# Mutating a minibinder against a response regulatory domain

A tyrosine, following a lysine and a proline in a loop, marked the site studied on a response regulatory domain-containing protein from Alphaproteobacteria. Beside it lay a leucine-rich helix, with charged residues around the edges. All structures and changes in binding described here come from computation, and none was measured.

Target sequence: MTERRRSRPPLILVVDDEAPLRMLAADIFEDAGYEVIAAASGPEALVLLNTRSDVRAVVTDVQMPGDPDGLGLARAFRERCPDCAIVVVSGRALPSAQELAADAAFMAKPYDTREIVATVDRLLAPTA

Starting minibinder, 93 residues: SSELIKELRGLVEFAKGLLARLWAMEKVENPEEIMKIADGLEKFAKEAKKAFEGHKKDPDAKEIRYLAASIGWLVKQIRKEIKAKEAAERARQ

Predicted complex (target, then binder):
Amino acid sequence: MTERRRSRPPLILVVDDEAPLRMLAADIFEDAGYEVIAAASGPEALVLLNTRSDVRAVVTDVQMPGDPDGLGLARAFRERCPDCAIVVVSGRALPSAQELAADAAFMAKPYDTREIVATVDRLLAPTA
Amino acid sequence: SSELIKELRGLVEFAKGLLARLWAMEKVENPEEIMKIADGLEKFAKEAKKAFEGHKKDPDAKEIRYLAASIGWLVKQIRKEIKAKEAAERARQ
């Protein structure tokens, strides 16, 4: 039996239009053992999702220039990957349940870096 | 370094609270005083980030850089909100 359950780390797409926060989020997840790609906007993120079918998680800001915004991006990703992890971050009030993609987590920005990693870990963990 | 992280987290929460109060205000009562507070937050964050600049592999250093960047972002939002409130007040007069 030579089957490998994890031949490489899961791929996370980080989306934030604030470059310092985007770069630091990428560093945080890389240190936690994830592979990371990053986008500065919803449209850029969609291009990456269309070219990388191996994205297992999206961590996105809500308020970003362009269409889609972060909530639209999260819904588009859920349609492609029903069992992937989605974390939406916002510096303003929490979105309504109607706006949030199914089974997505929401965190206020700025977030605790250990808490967001733990959230992604939990969302990617197999269910019993 | 865990004490600095606690201080920075406290400053993040303070700045978040200040921004939330600004969002609730129609008119900013003491904009100059709030700007001085924002300047102090920014200065503290820059000094904290600089103190750990040479410790790239220290896990505390990455948390400190993130918290400092977060304070910087919050300061930017506070300043932006004050300007927006003052512009709106002028338009009402």

Each design was compared with the baseline, the best design up to that point. Mutations always refer to the binder.

## Y66W

Tyr66, on binder helix 3, had no assignable contacts because the starting design could not be placed reliably on the target. With tryptophan there, the modelled interaction became far stronger, and this design became the baseline. Trp66 packed against the target's Leu21, Leu24, Ala25, Ile28, Tyr111 and Thr113 and hydrogen-bonded to the Tyr111 backbone. The broad indole probably anchored the binder by covering this largely nonpolar patch while also supplying a hydrogen bond donor.

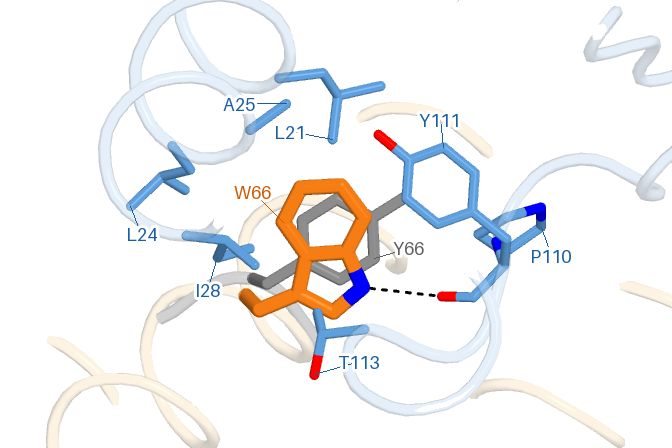
Y66W near target Leu21, Leu24, Ile28 and Tyr111, with the old side chain in gray, the new one in orange and target residues in blue. Here and below, any dashes link polar atoms that lie close in one sampled model; a bond that most other predictions lack is treated as absent in the text.

## E63Q and L74K

On helix 3, Glu63 hydrogen-bonded to the target's Thr113, and Leu74 lay against its Pro110. The double mutant was much less likely to bind, by the model, and was dropped. No dependable pose remained. Lysine may have been a poor partner for the nonpolar proline ring, or the glutamate's charge may have mattered; the two effects were not separated.

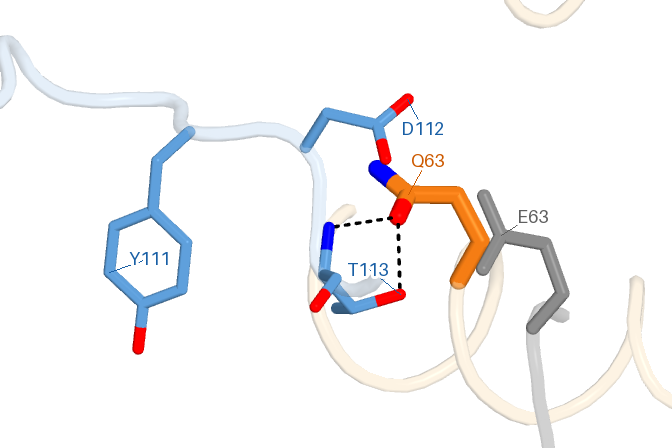
E63Q beside target Tyr111, Asp112 and Thr113.

## K16W and W73E

Lys16 on helix 1 contacted target Pro110, while Trp73 on helix 3 spread across target Glu18, Leu21, Gly91, Lys109 and Pro110. Replacing both brought a large predicted loss, leaving the baseline in place. The binder's position became uncertain. Glutamate plausibly gave up aromatic packing and put negative charge near the target's Glu18, although the bulky Trp16 could also have interfered.

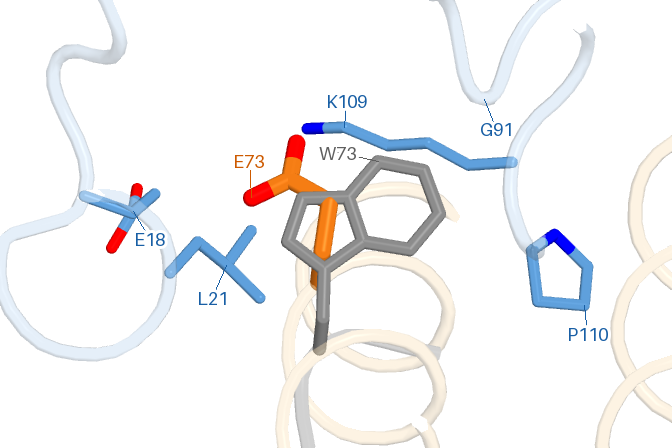
W73E among target Glu18, Leu21, Gly91, Lys109 and Pro110.

## A48V and K62N

Ala48 on helix 2 had no consistent contact with the target, and Lys62 on helix 3 formed a salt bridge with target Asp31. This design was predicted to bind better, and both mutations were carried forward. Val48 stayed out of the interface, while Asn62 hydrogen-bonded to Asp31. A shorter, less flexible partner may have suited that aspartate, or valine may have altered the binder's own packing.

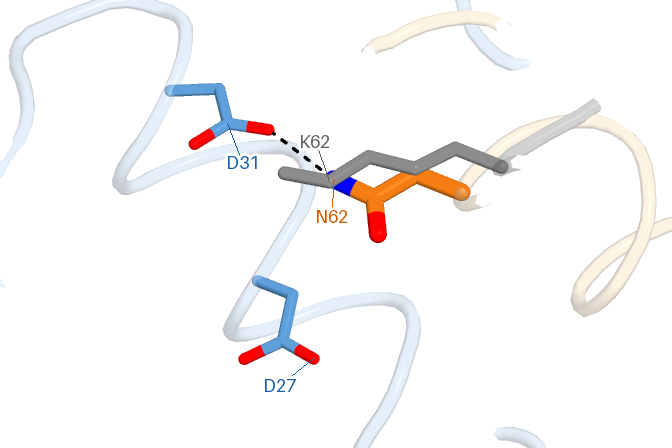
K62N near target Asp27 and Asp31.

## W73Y

The binder's Trp73, which covered the target surface from Glu18 and Leu21 to Gly91, Lys109 and Pro110, was changed alone. Predicted binding was essentially unchanged, and tryptophan was retained. Tyr73 kept these contacts except Gly91, and the binder's Lys76 gained packing against target Glu18. Either aromatic ring appeared able to cover this surface.

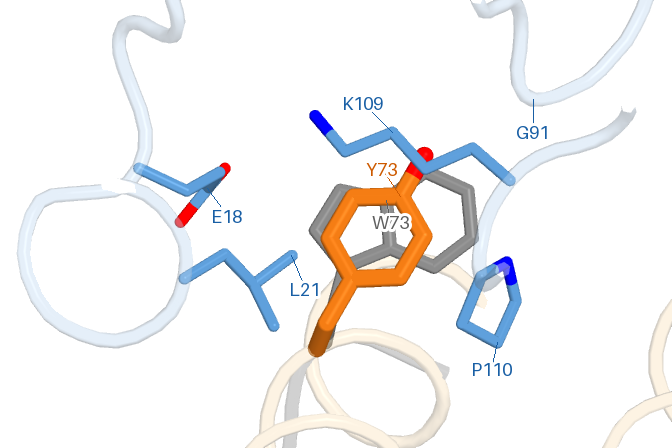
W73Y with target Glu18, Leu21, Gly91, Lys109 and Pro110.

## W66L

Leucine replaced the binder's Trp66, which filled the patch between the target's Leu21, Leu24 and Tyr111 and bonded to the Tyr111 backbone. The modelled interaction weakened sharply, and the mutation was discarded. The model no longer settled on a pose. Hydrophobicity alone seemed insufficient, as leucine is smaller and its side chain cannot form a hydrogen bond.

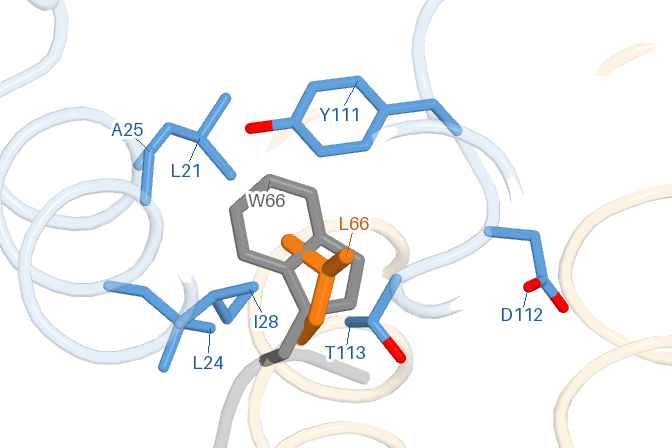
W66L near target Leu21, Leu24, Ile28 and Tyr111.

## P59R and G72E

Neither Pro59 nor Gly72, both on helix 3, touched the target consistently. Mutating them gave a predicted gain and a new baseline. Arg59 grazed target Asp31, Glu72 made no lasting contact, and the binder's loop residue Lys57 now packed against target Asp27 and formed a salt bridge with it. Positive charge probably suited this acidic edge. Replacing proline and glycine may also have steadied the helix, but neither mutation was tested alone.

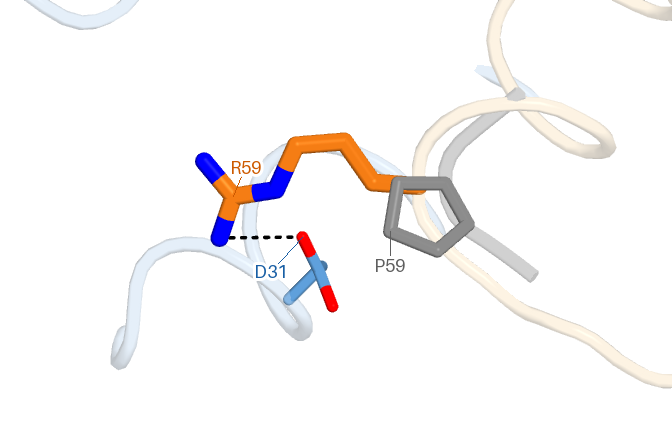
P59R beside target Asp31.

## W23R, W73Q and K76H

Trp23 on helix 1 rested against target Arg92. On helix 3, Trp73 covered the surface around target Leu21 and Pro110, and Lys76 formed a salt bridge with target Glu18. The triple mutant was predicted to bind far worse and was not kept. It had no reliable placement. The likely cost was shared among two lost indole rings, a lost ion pair and an arginine facing the target's own arginine.

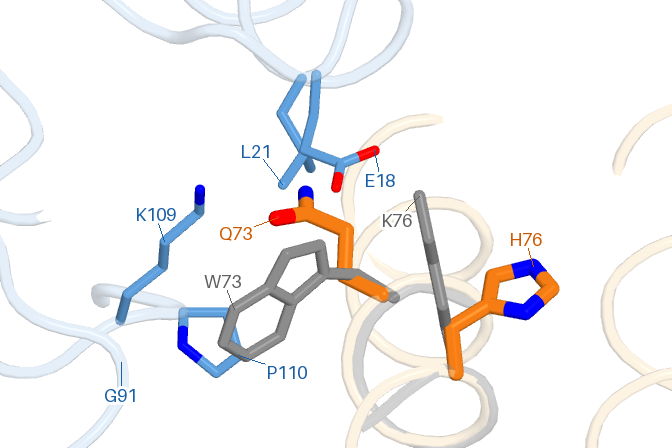
W73Q and K76H, overlaid on the earlier design's pose, near target Glu18, Leu21, Lys109 and Pro110.

## W66Y

The original tyrosine was restored in place of Trp66, whose target contacts included Leu21, Leu24, Ala25 and the Tyr111 backbone. A large predicted loss followed, so tryptophan stayed. Tyr66 kept the backbone hydrogen bond and reached target Pro110, but lost Leu24 and Ala25, while the binder's Trp73 lost its packing on Pro110. The hydrogen bond was apparently not enough without the indole's wider coverage of the target helix.

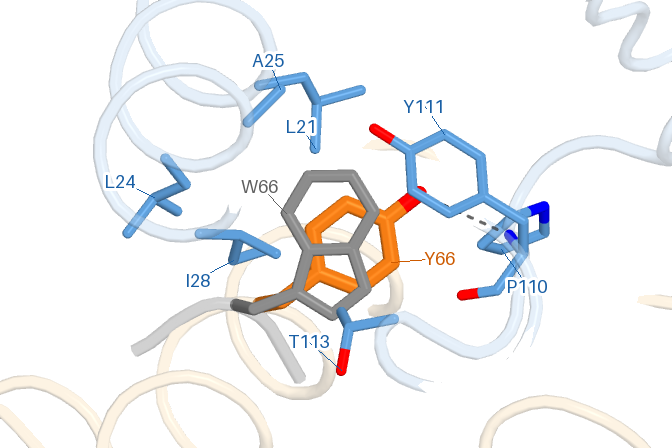
W66Y among target Leu21, Leu24, Ala25, Pro110 and Tyr111.

## K57E and S70D

The loop residue Lys57 was paired with target Asp27, and Ser70 on helix 3 sat against target Pro110. With both made acidic, the binder was far less likely to bind, by the model, and the baseline stood. No trustworthy pose was found. Glu57 would be expected to repel Asp27, and Asp70 to be costly to bury against proline; either could have been responsible.

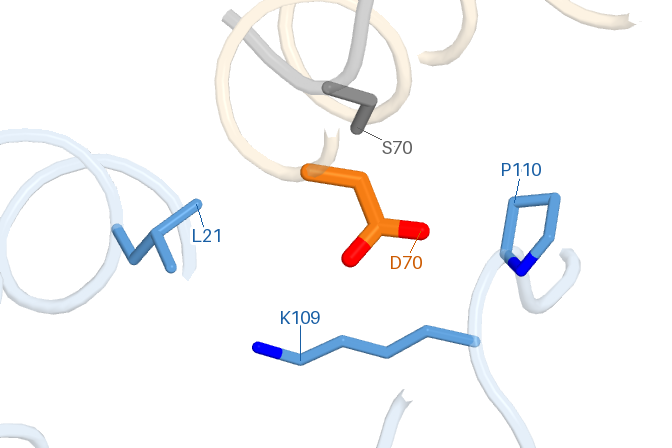
S70D near target Leu21, Lys109 and Pro110.

## L11E, H55V and K83E

Leu11 on helix 1, His55 in a loop and Lys83 on helix 3 all lacked persistent target contacts. The resulting design was predicted to bind more tightly and became the baseline. None of the new residues engaged the target steadily either, so the contacts did not explain the gain.

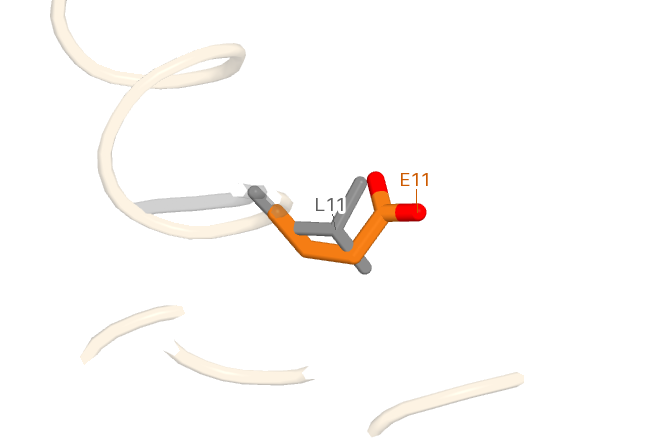
L11E, with no target residue close enough to be drawn.

## W23E and A69I

Trp23 packed against the target's Gly91 and Arg92, whereas Ala69 on helix 3 only brushed its Pro20, Leu21 and Leu24. The modelled interaction became much weaker, and neither mutation was adopted. Glu23 made no steady contact, despite the possibility of pairing with Arg92, and Ile69 packed against Pro20 and Leu21. The added packing may have failed to offset the lost indole, or the branched side chain may have crowded the interface.

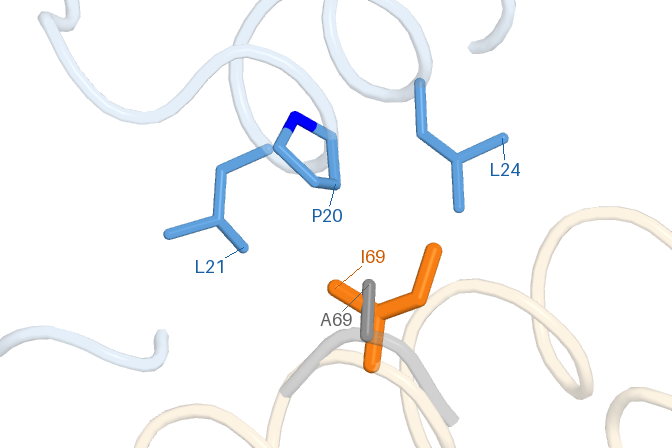
A69I facing target Pro20, Leu21 and Leu24.

## K57Y and W66Q

Lys57 held the salt bridge to target Asp27, and Trp66 occupied the patch beside target Tyr111. This pair of mutations was predicted to bind much more weakly and was set aside. The binder lost its well-defined pose. Glutamine can donate a hydrogen bond but offers little nonpolar surface, consistent with a need for the indole, although the lost lysine may also have contributed.

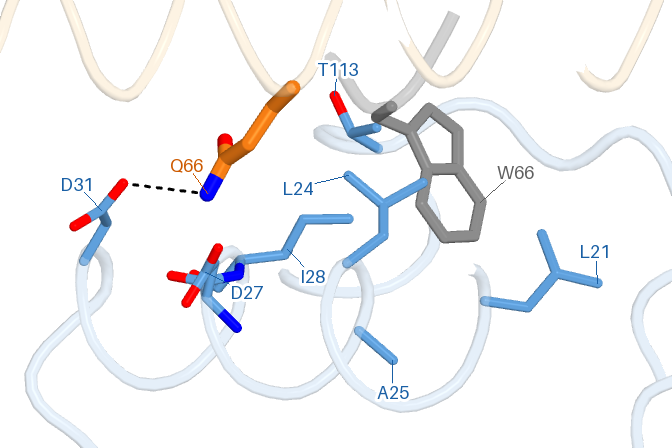
W66Q near target Leu21, Leu24, Ala25, Ile28 and Thr113.

## V12L, A69M and K76L

Val12 on helix 1 lightly touched target Pro110, Ala69 skimmed target Pro20, Leu21 and Leu24, and Lys76 paired with target Glu18. Together the mutations produced a large predicted loss and were rejected. Leu12 still only grazed Pro110, and Met69 packed against the residues that alanine had skimmed. Leu76 lost contact with the target, and the binder's Trp23 no longer packed against target Gly91. The missing salt bridge, or a shift caused by the larger residue 69, may have outweighed the new packing.

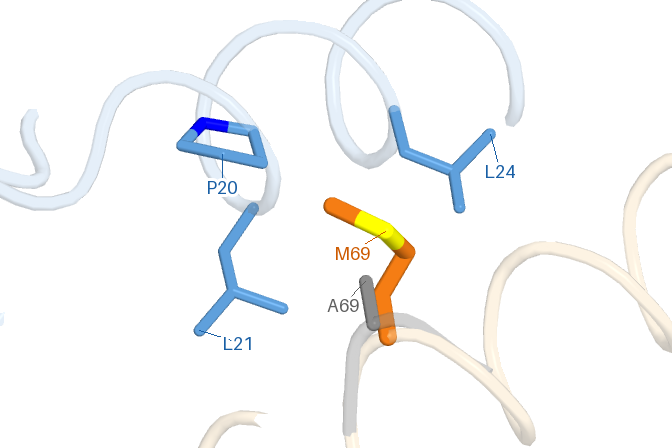
A69M against target Pro20, Leu21 and Leu24.

## E63K

Glu63, hydrogen-bonded to target Thr113, was mutated alone. The design was predicted to bind worse, so glutamate remained. Lys63 lost the hydrogen bond and lightly touched target Arg114, while the binder's Arg9 was no longer close to that like charge. An acceptor for the threonine hydroxyl probably suited this position better than a positive charge beside arginine.

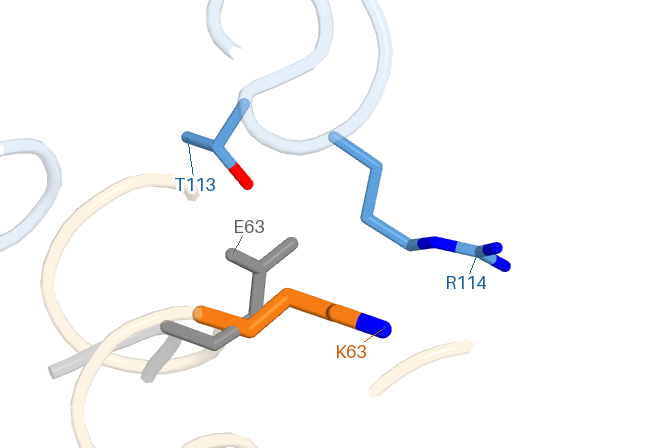
E63K beside target Thr113 and Arg114.

## R9I and K57Y

Arg9 on helix 1 lay near the like-charged target Arg114, and Lys57 packed against and paired with target Asp27. By the model, this design was much less likely to bind, and it was not carried forward. Neither Ile9 nor Tyr57 kept a steady target contact. Any relief of repulsion was probably outweighed by the lost salt bridge, though Lys57 was never mutated alone.

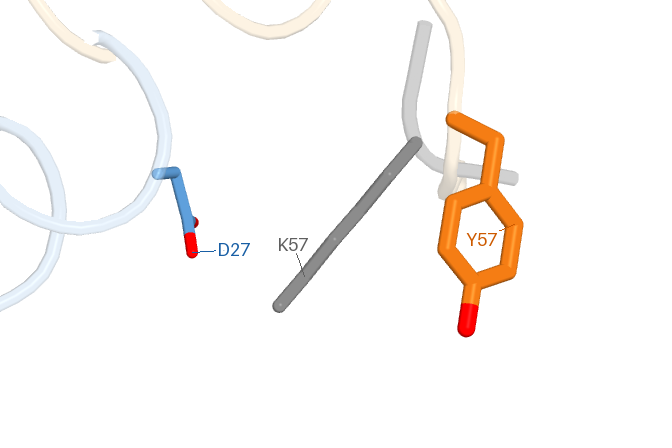
K57Y near target Asp27.

## The resulting design

The best design carried L11E, A48V, H55V, P59R, K62N, Y66W, G72E and K83E. It was predicted to bind far better than the start, with a confidently modelled interface.

Final sequence: SSELIKELRGEVEFAKGLLARLWAMEKVENPEEIMKIADGLEKFAKEVKKAFEGVKKDRDANEIRWLAASIEWLVKQIRKEIEAKEAAERARQ

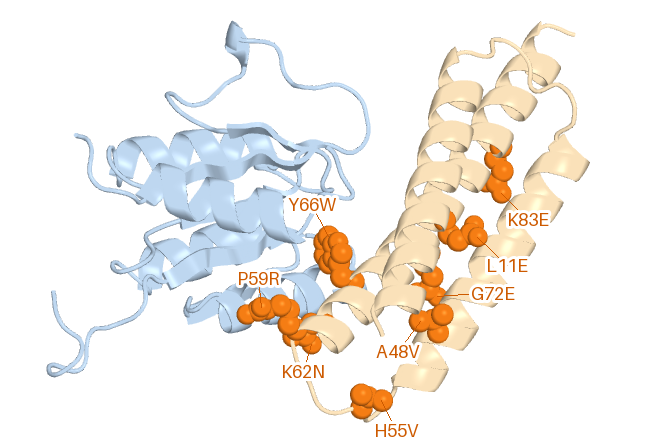
The final complex, with the target in pale blue, the binder in pale orange and side chains that differ from the start as orange spheres.

## What the predictions favored

The predictions favored two aromatic anchors on binder helix 3. Position 66 needed tryptophan, packed between the target's Leu21, Leu24, Ala25, Tyr111 and Thr113 and bonded to the Tyr111 backbone; tyrosine and leucine were poor substitutes. Position 73 accepted tryptophan or tyrosine over target Leu21, Lys109 and Pro110. Supporting packing came from the binder's Ser70 and Leu74 on target Pro110, Arg65 on Leu24, and Trp23 on Gly91 and Arg92.

Around this core, the model favored complementary polar groups. The binder's Lys57, Arg59, Lys76 and Glu81 formed salt bridges with the target's Asp27, Asp31, Glu18 and Arg92, respectively, and binder Glu63 hydrogen-bonded to target Thr113.

The predictions argued against lysine at binder position 63. On the less direct evidence of combined mutations, they also argued against removing Trp23, Lys57 or Lys76, enlarging Ala69, placing glutamate or glutamine at 73, or putting charge at 70 or 74 against the target's Pro110.